# Substitutions in a nanobody against a bacterial toxin

Target, a bacterial toxin: MSEFDWNDEKNLFLEKTRGIGFEDVVFHIHNGDVLDVIRHPDKDRYPNQNIIILNVEGYVYLVPYVKEKGTRFLKTIIPSRKATREYLA

Starting nanobody, numbered sequentially along the chain: QVQLAETGGGLVQPGGARTLSCAASESIEDFELMGWYRQAPGKPRELVAEILFGGRTNYGDSLKGRFTISRDNAANTVNLQMNNLAPEDTALYYCNAGKEVNFQLEDYWGQGTQVTVSS

Structure prediction before any mutation:
């Protein structure tokens, strides 16, 4: 499927260090667990990035991505206590 | 500015045990994750253990079953219990914490504490 792509080395790093990988993200996106999608507020450093606000079993993760030729290239997966409180309080 | 301070290092006999503690200058509940990395001379820094805010833990591949990470909110520390230590566990052990700031995960590091397993 060309809907999503990512760097394989980054995916392994995230699985090992955070217990969550991009396959989990895709599963939750398709499961209807997206709470919001926003533009990255730092447009100077990240002019083409958007952020998926994702609910993963009661935790909110920030998933920055860029669009590349119709594909969403997922950059990383960041847990956020602030977003958890803001979106799931 | 976040400060992390490791204690508990030192010389230990093979087969021995040791507990490392990491104290933070702010509440450990403010971090998305905290953990321990180690670096032996001439080797890359590697994950030993980490604990996420929700309590989920992850361990380095070669450390399965010997090391346990835990969070003590009352003491404001993250602790690493190391059992059955061997000479290959000799390394500088670093506390690490990650905090989401402006949609980025910022890493903070302690100065490290040396654990030396004699032969």
């Amino acid at each position: 499927m060309s809907e999503f792509d990512w760097n394989d080395e980054k995916n392994l790093f995230l699985e090992k260090t955070r217990g969550i990988g991009f396959e989990d993200v895709v599963f939750h996106i398709h499961n209807g667990d997206v709470l919001d999608v926003i533009r990255h507020p730092d447009k100077d450093r990240y002019p083409n990035q958007n952020i998926i606000i994702l609910n993963v079993e009661g935790y909110v993760y920030l998933v920055p991505y860029v669009k590349e030729k119709g594909t969403r290239f997922l950059k990383t997966i960041i847990p956020s206590r602030k977003a958890t409180r803001e979106y799931l309080a | 500015q976040v400060q992390l301070a490791e204690t508990g290092g030192g010389l230990v006999q093979p087969g021995g045990a040791r507990t490392l503690s990491c104290a933070a200058s702010e509440s450990i509940e403010d971090f998305e994750l905290m953990g321990w990395y180690r670096q032996a001379p001439g080797k890359p820094r590697e994950l030993v253990a980490e604990i996420l805010f929700g309590g989920r833990t992850n361990y380095g591949d070669s450390l399965k079953g010997r090391f346990t990470i835990s969070r003590d909110n009352a003491a404001n520390t993250v602790n690493l219990q190391m059992n059955n230590l061997a000479p290959e566990d000799t390394a500088l052990y670093y506390c690490n914490a990650g905090k989401e700031v402006n949609f980025q995960l910022e890493d903070y590091w302690g100065q490290g504490t040396q654990v030396t397993v004699s032969s």

All structures and binding changes described here are computed predictions, not measurements.

## Mutant 1

Q: Consider Asn58→Phe in the nanobody's CDR2 with Leu105→Ile in CDR3. Does the pair raise, lower or preserve predicted binding?

A: It roughly preserves it, so the starting nanobody remains the working design. Asn58 hydrogen-bonds to the backbone of target Thr17, whereas Phe58 lies against target Arg18 and Gly19. Binder Glu50 loses its contacts with target Thr17 and Arg18, while Ile105 meets target Ile78 as leucine does. Gains and losses may cancel.

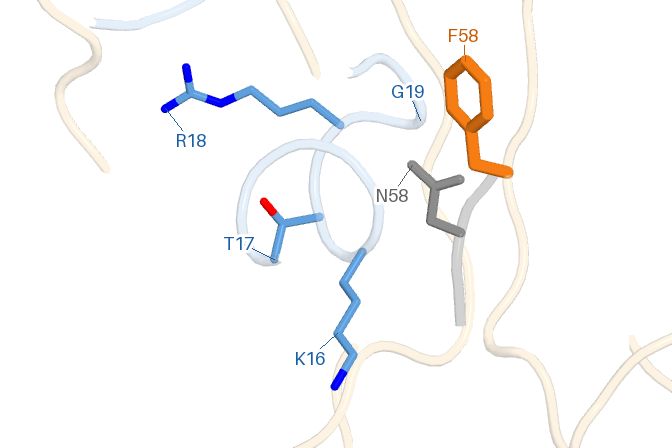
Asn58→Phe, with the old side chain in gray, the new one in orange, and target Lys16 to Gly19 in blue. Each close-up shows one of several predicted models, with close polar atoms joined by dashes; some don't hold up in repeat predictions, and the text doesn't count them.

## Mutant 2

Q: Is Arg56→Asn, in CDR2, likely to make the binder stickier toward the toxin?

A: No, predicted binding is about the same, and the substitution is not kept. Arg56 only grazes target Gly19, and asparagine finds no lasting partner, so there seems to be little at stake. Binder Leu47 also loses contact with target Thr17, at no evident cost.

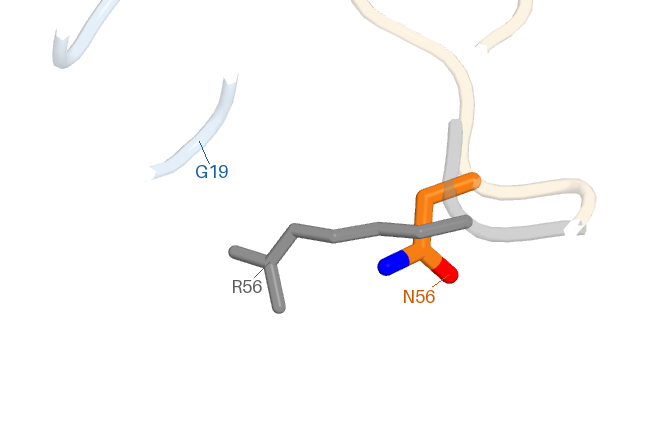
Arg56→Asn beside target Gly19.

## Mutant 3

Q: True or false: with Phe31→Trp in CDR1 and Leu105→Gln in CDR3, the nanobody is predicted to bind less well than the working design.

A: True, and by a wide margin. Phe31 only brushes target Arg81, while Leu105 rests on target Ile78. The mutant cannot be placed reliably on the toxin, so its contacts are unknown. Polar glutamine may suit the hydrophobic isoleucine poorly, or tryptophan may disturb CDR1; the pair does not tell these apart.

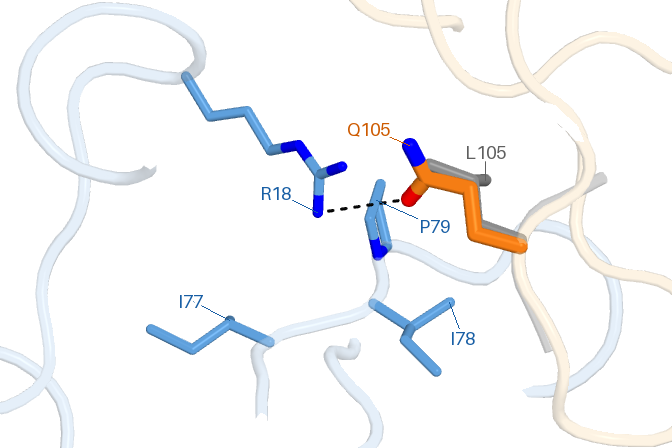
Leu105→Gln with target Arg18, Ile77, Ile78 and Pro79.

## Mutant 4

Q: Would a mutant with Glu32→Tyr in CDR1 and Arg56→Trp in CDR2 bind better or worse than the working design?

A: Far worse, by prediction. Glu32 lies along target Pro79, Ser80 and Arg81 and hydrogen-bonds to the backbone of that arginine, while binder Arg56 is peripheral. No dependable complex emerges with the two aromatic replacements. Losing the glutamate's fit is a plausible cause, though the bulky tryptophan could also contribute.

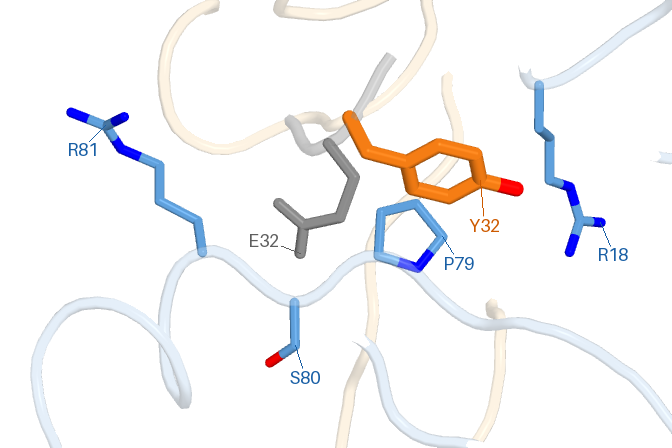
Glu32→Tyr with target Arg18, Pro79, Ser80 and Arg81.

## Mutant 5

Q: In terms of predicted binding, is Phe31→Asp, in CDR1, an improvement or a regression?

A: A regression. Phe31 scarcely reaches target Arg81, and the mutant's placement is uncertain, so direct contacts do not explain the loss. One possibility is that the ring supports the shape of CDR1 in a way that a small, charged side chain cannot.

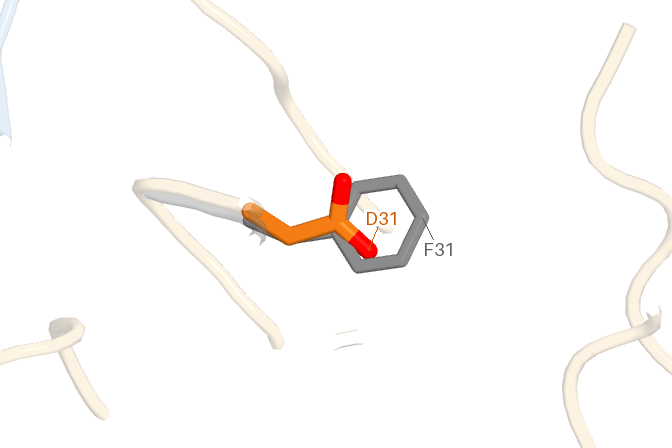
Phe31→Asp, with no target residue near enough to be drawn.

## Mutant 6

Q: Consider Glu100→Trp, in CDR3. Does it raise, lower or preserve binding?

A: It lowers predicted binding sharply. Glu100 fits against target Leu62, Ile78 and Ser80 and forms a hydrogen bond with the serine. With tryptophan there is no convincing bound arrangement. The large ring probably fits this space poorly, and it cannot accept a hydrogen bond as a carboxylate does.

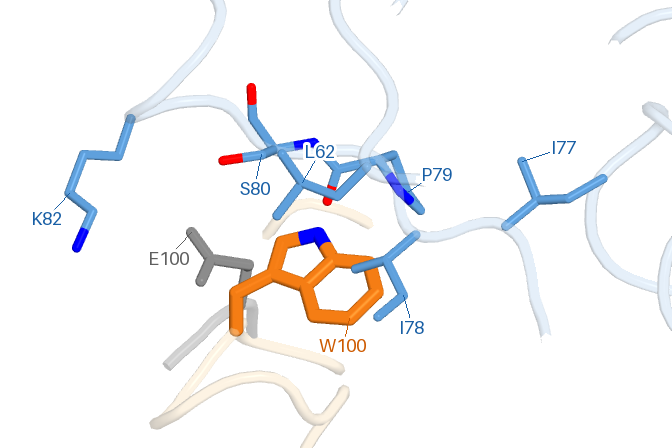
Glu100→Trp laid onto the working design's pose, with target Leu62, Ile78, Ser80 and Lys82 among the residues drawn.

## Mutant 7

Q: Is Glu29→Lys, in CDR1, likely to make the binder stickier?

A: No, modelled binding is essentially unchanged, and Glu29 stays. Either residue hydrogen-bonds to target Arg81 through its own backbone, which probably explains why even a charge reversal is tolerated. Elsewhere, the hydrogen bond between binder Gln104 and target His40 disappears without an apparent penalty.

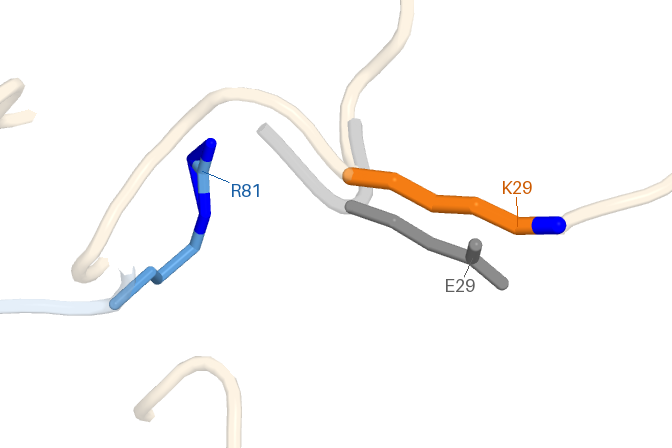
Glu29→Lys beside target Arg81.

## Mutant 8

Q: True or false: with Asn58→Arg in CDR2 and Glu100→Val in CDR3, the nanobody no longer binds as well as the working design.

A: True; it is predicted to bind much less well. Asn58 hydrogen-bonds to the backbone of target Thr17 and Glu100 to target Ser80, but the mutant has no trustworthy pose to compare. Valine is short and its side chain cannot hydrogen-bond, while arginine brings positive charge near target Lys16 and Arg18. Either could be responsible.

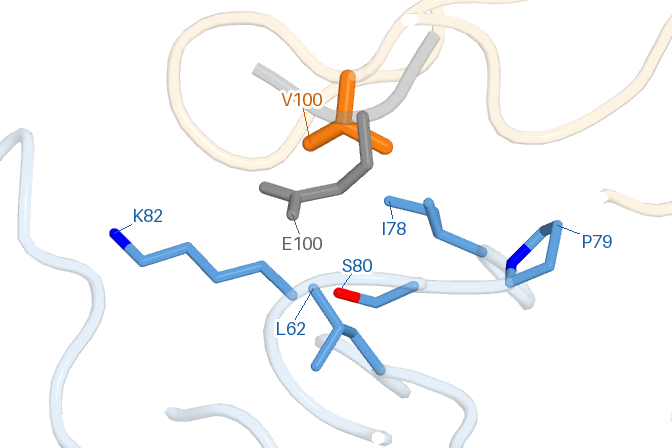
Glu100→Val with target Leu62, Ile78, Pro79, Ser80 and Lys82.

## Mutant 9

Q: Would the Phe53→Tyr mutant, altered in CDR2, bind better or worse than the working design?

A: Neither; the prediction is about the same, and tyrosine is not adopted. Both rings sit against target Tyr59 and Arg81. The added hydroxyl picks up no hydrogen bond, so the toxin appears to treat the two alike.

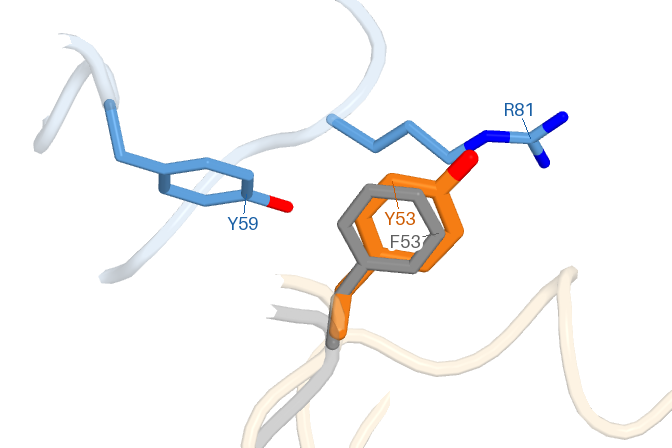
Phe53→Tyr with target Tyr59 and Arg81.

## Mutant 10

Q: Is Asn58→Ile, in CDR2, an improvement or a regression over the working design?

A: A large improvement in predicted binding, and Ile58 joins the working design. The hydrogen bond to the backbone of target Thr17 gives way to packing against target Arg18. Binder Leu47 and Glu50 lose contact with that threonine, and Glu50 also loses its bond to the arginine's backbone.

Arginine has a hydrocarbon stem beneath its charged tip, and a compact hydrophobic side chain may cover it well enough to outweigh these losses. Phe58 reaches the same residue in mutant 1 with no net gain, so shape may matter too, although that mutant carries a second substitution.

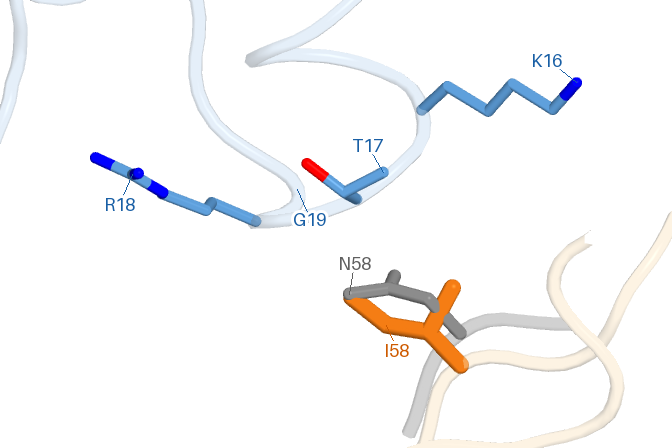
Asn58→Ile with target Lys16, Thr17, Arg18 and Gly19.

## Mutant 11

Q: Consider Phe53→Glu, in CDR2. Does it raise, lower or preserve binding?

A: It raises predicted binding, and the working design now carries Glu53 with Ile58. Glutamate keeps the contact with target Tyr59, gives up the one with target Arg81, and adds a hydrogen bond to target Tyr61. Neither phenylalanine nor tyrosine makes that bond, so it is a likely source of the gain.

The surroundings shift as well. Binder Leu33 and Leu52 settle against target Arg18, while binder Arg56 loses the packing and hydrogen bond it has with target Gly19 in mutant 10. A salt bridge from binder Glu100 to target Lys82 also goes.

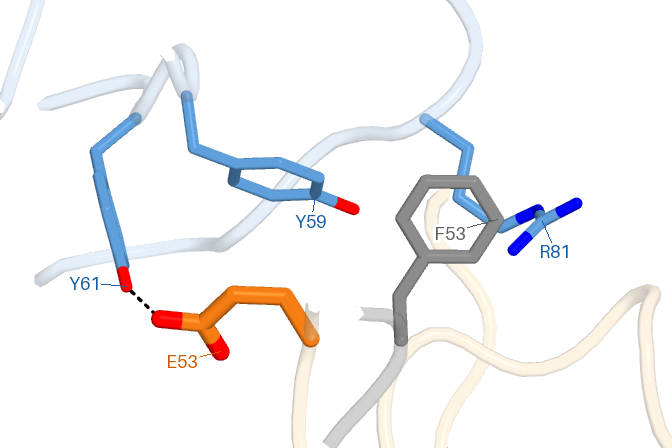
Phe53→Glu with target Tyr59, Tyr61 and Arg81.

## Mutant 12

Q: Is Glu29→Ser, in CDR1, likely to make the binder stickier?

A: No, binding is expected to stay about level, and the working design is unchanged. Serine keeps the backbone hydrogen bond to target Arg81. Acidic, basic and small polar residues all perform similarly here, which suggests that the main chain does the work.

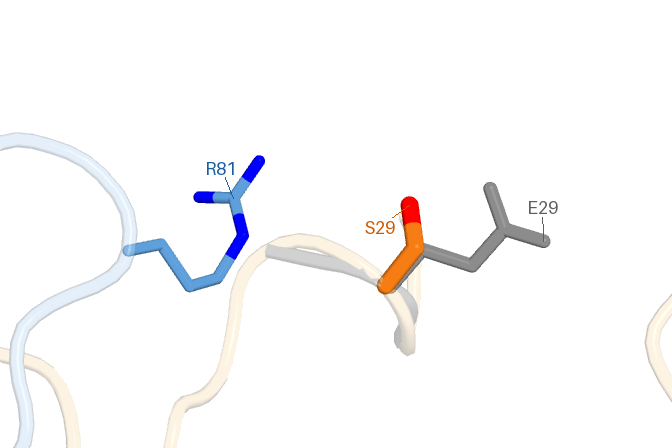
Glu29→Ser beside target Arg81.

## Mutant 13

Q: True or false: with Arg56→Tyr in CDR2, predicted binding falls short of the working design's.

A: True, so Arg56 stays. The arginine now skims target Arg18, Gly19 and Tyr61, whereas tyrosine makes no persistent contact. Such light touches hardly explain the loss, since asparagine also lacks contacts and is tolerated in the starting design. A rigid ring may be harder to accommodate, or arginine may matter more in the altered CDR2.

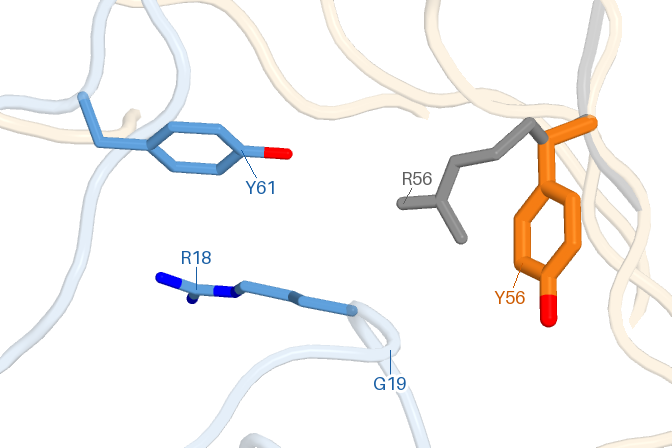
Arg56→Tyr with target Arg18, Gly19 and Tyr61.

## Mutant 14

Q: Would the Glu100→Lys mutant, altered in CDR3, bind better or worse than the working design?

A: It is predicted to bind far worse. Glutamate touches target Leu62 and Ile78 and hydrogen-bonds to target Ser80, while the lysine mutant yields no credible complex. Repulsion from nearby target Lys82 may play a part. However, uncharged tryptophan fares badly too, as does the pair containing valine, so the shared problem is probably the loss of glutamate's fit and carboxylate.

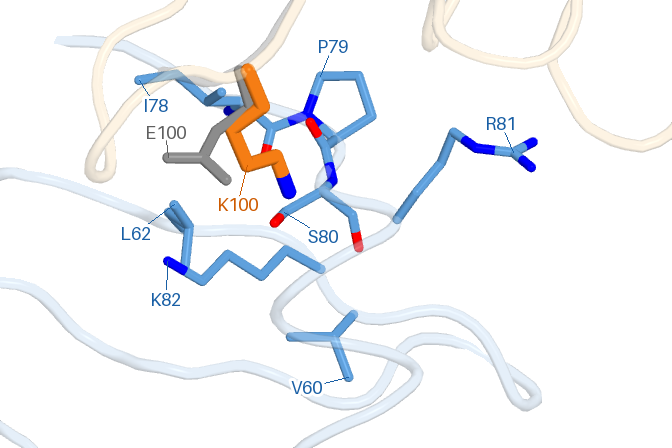
Glu100→Lys laid onto the working design's pose, with target residues including Leu62, Ile78, Ser80 and Lys82.

## Mutant 15

Q: In terms of binding, is the CDR3 pair Phe103→Tyr and Gln104→Val an improvement or a regression?

A: A predicted improvement, and both enter the working design. Tyr103 occupies the same hydrophobic patch as phenylalanine, formed by target Ile38, Pro41, Ile51 and Leu62. Val104 keeps glutamine's contact with target Tyr46 but drops its hydrogen bond to target His40, a bond that also seems dispensable in mutant 7. No new contact accounts for the gain. Valine may suit the target's aromatic ring better, but neither substitution can be credited alone.

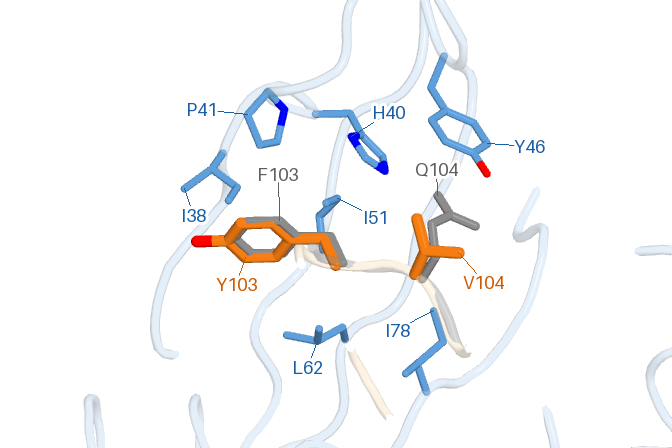
Phe103→Tyr and Gln104→Val with target Ile38, His40, Pro41, Tyr46, Ile51, Leu62 and Ile78.

## Mutant 16

Q: Consider Ile58→Ala, in CDR2. Does it raise, lower or preserve binding?

A: It lowers computed binding, so Ile58 is retained. In the working design, isoleucine leans on target Lys16 and Arg18, while alanine only just reaches the lysine. This supports the idea that isoleucine helps by supplying nonpolar surface, beyond any benefit of removing asparagine.

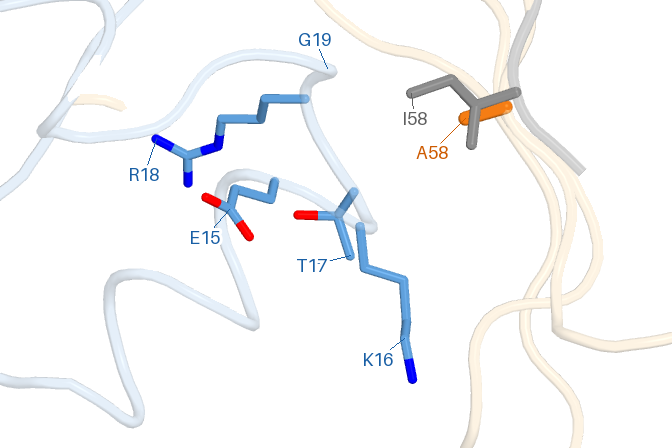
Ile58→Ala with target Glu15 to Gly19.

## Mutant 17

Q: Is Leu33→Gly, in CDR1, likely to make the binder stickier?

A: No, it is predicted to be less sticky, and Leu33 stays. Leucine spans target Arg18 and Pro79, linking two stretches far apart in the toxin's sequence, and glycine holds on to neither. A new hydrogen bond from binder Glu32 to target Tyr59 apparently does not compensate. Glycine may also loosen the loop.

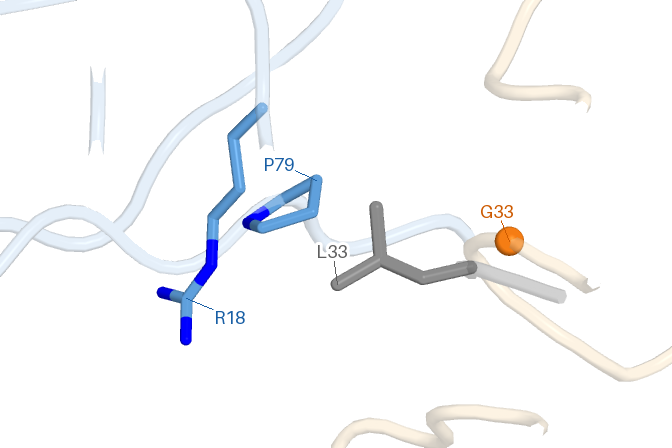
Leu33→Gly with target Arg18 and Pro79.

## Mutant 18

Q: True or false: with Leu33→Ala in CDR1 and Glu53→Tyr in CDR2, the nanobody no longer binds as well as the working design.

A: True; predicted binding is much weaker, and neither is kept. Ala33 loses leucine's contacts with target Arg18 and Pro79. Tyr53 lies against target Tyr59 and Arg81 but lacks glutamate's hydrogen bond to target Tyr61. Binder Leu52 also parts from target Arg18, and binder Ile58 from target Lys16, although binder Glu32 gains a hydrogen bond to target Tyr59. Mutants 9, 11 and 17 together suggest that both substitutions cost something, in unknown shares.

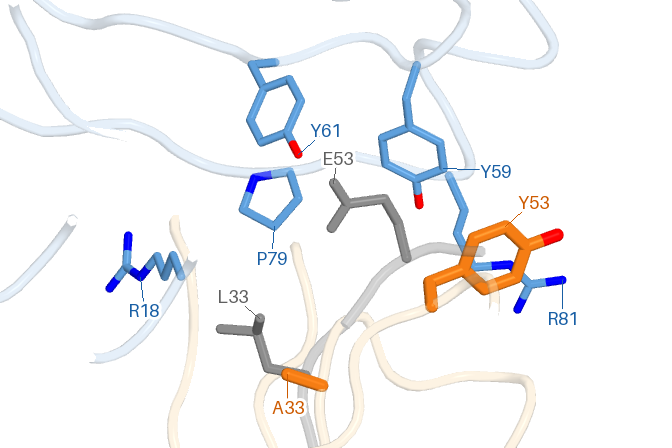
Leu33→Ala and Glu53→Tyr with target Arg18, Tyr59, Tyr61, Pro79 and Arg81.

## What this toxin wants from a binder

The best design is mutant 15, which carries Phe53→Glu, Asn58→Ile, Phe103→Tyr and Gln104→Val. It is predicted to bind far better than the starting nanobody, and its interface is modelled with confidence.

Final sequence: QVQLAETGGGLVQPGGARTLSCAASESIEDFELMGWYRQAPGKPRELVAEILEGGRTIYGDSLKGRFTISRDNAANTVNLQMNNLAPEDTALYYCNAGKEVNYVLEDYWGQGTQVTVSS

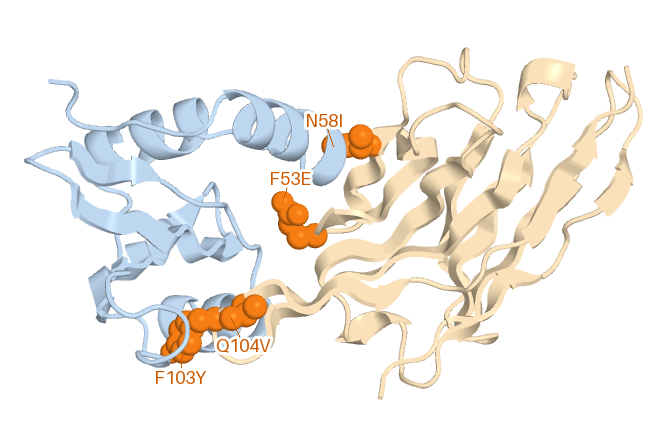
The final complex, with the toxin in pale blue, the nanobody in pale orange, and side chains that differ from the start as orange spheres.

Around target Lys16 and Arg18, the predictions favor aliphatic packing despite the positive charges. Isoleucine at binder position 58 gives the largest gain, and leucine at 33 bridges target Arg18 and Pro79. Shrinking either weakens predicted binding.

They also favor well-placed glutamates. Binder Glu100 hydrogen-bonds to target Ser80, and every mutant lacking it does far worse. Glu53 reaches target Tyr61 and is preferred to phenylalanine. Glu32, which bonds to the backbone of target Arg81, looks worth keeping, though it is replaced only as part of a pair.

Along CDR3, the favored arrangement is an aromatic ring at 103 on the target's hydrophobic patch, valine at 104 against target Tyr46, and leucine or probably isoleucine at 105 against target Ile78. This evidence also comes from paired substitutions.

Binder position 29 tolerates varied side chains, apparently because it acts through its backbone. The predictions argue against tryptophan or lysine at 100, very small residues at 33 or 58, aspartate at 31 and tyrosine at 56. The last two show that a residue with little target contact is not always free to change.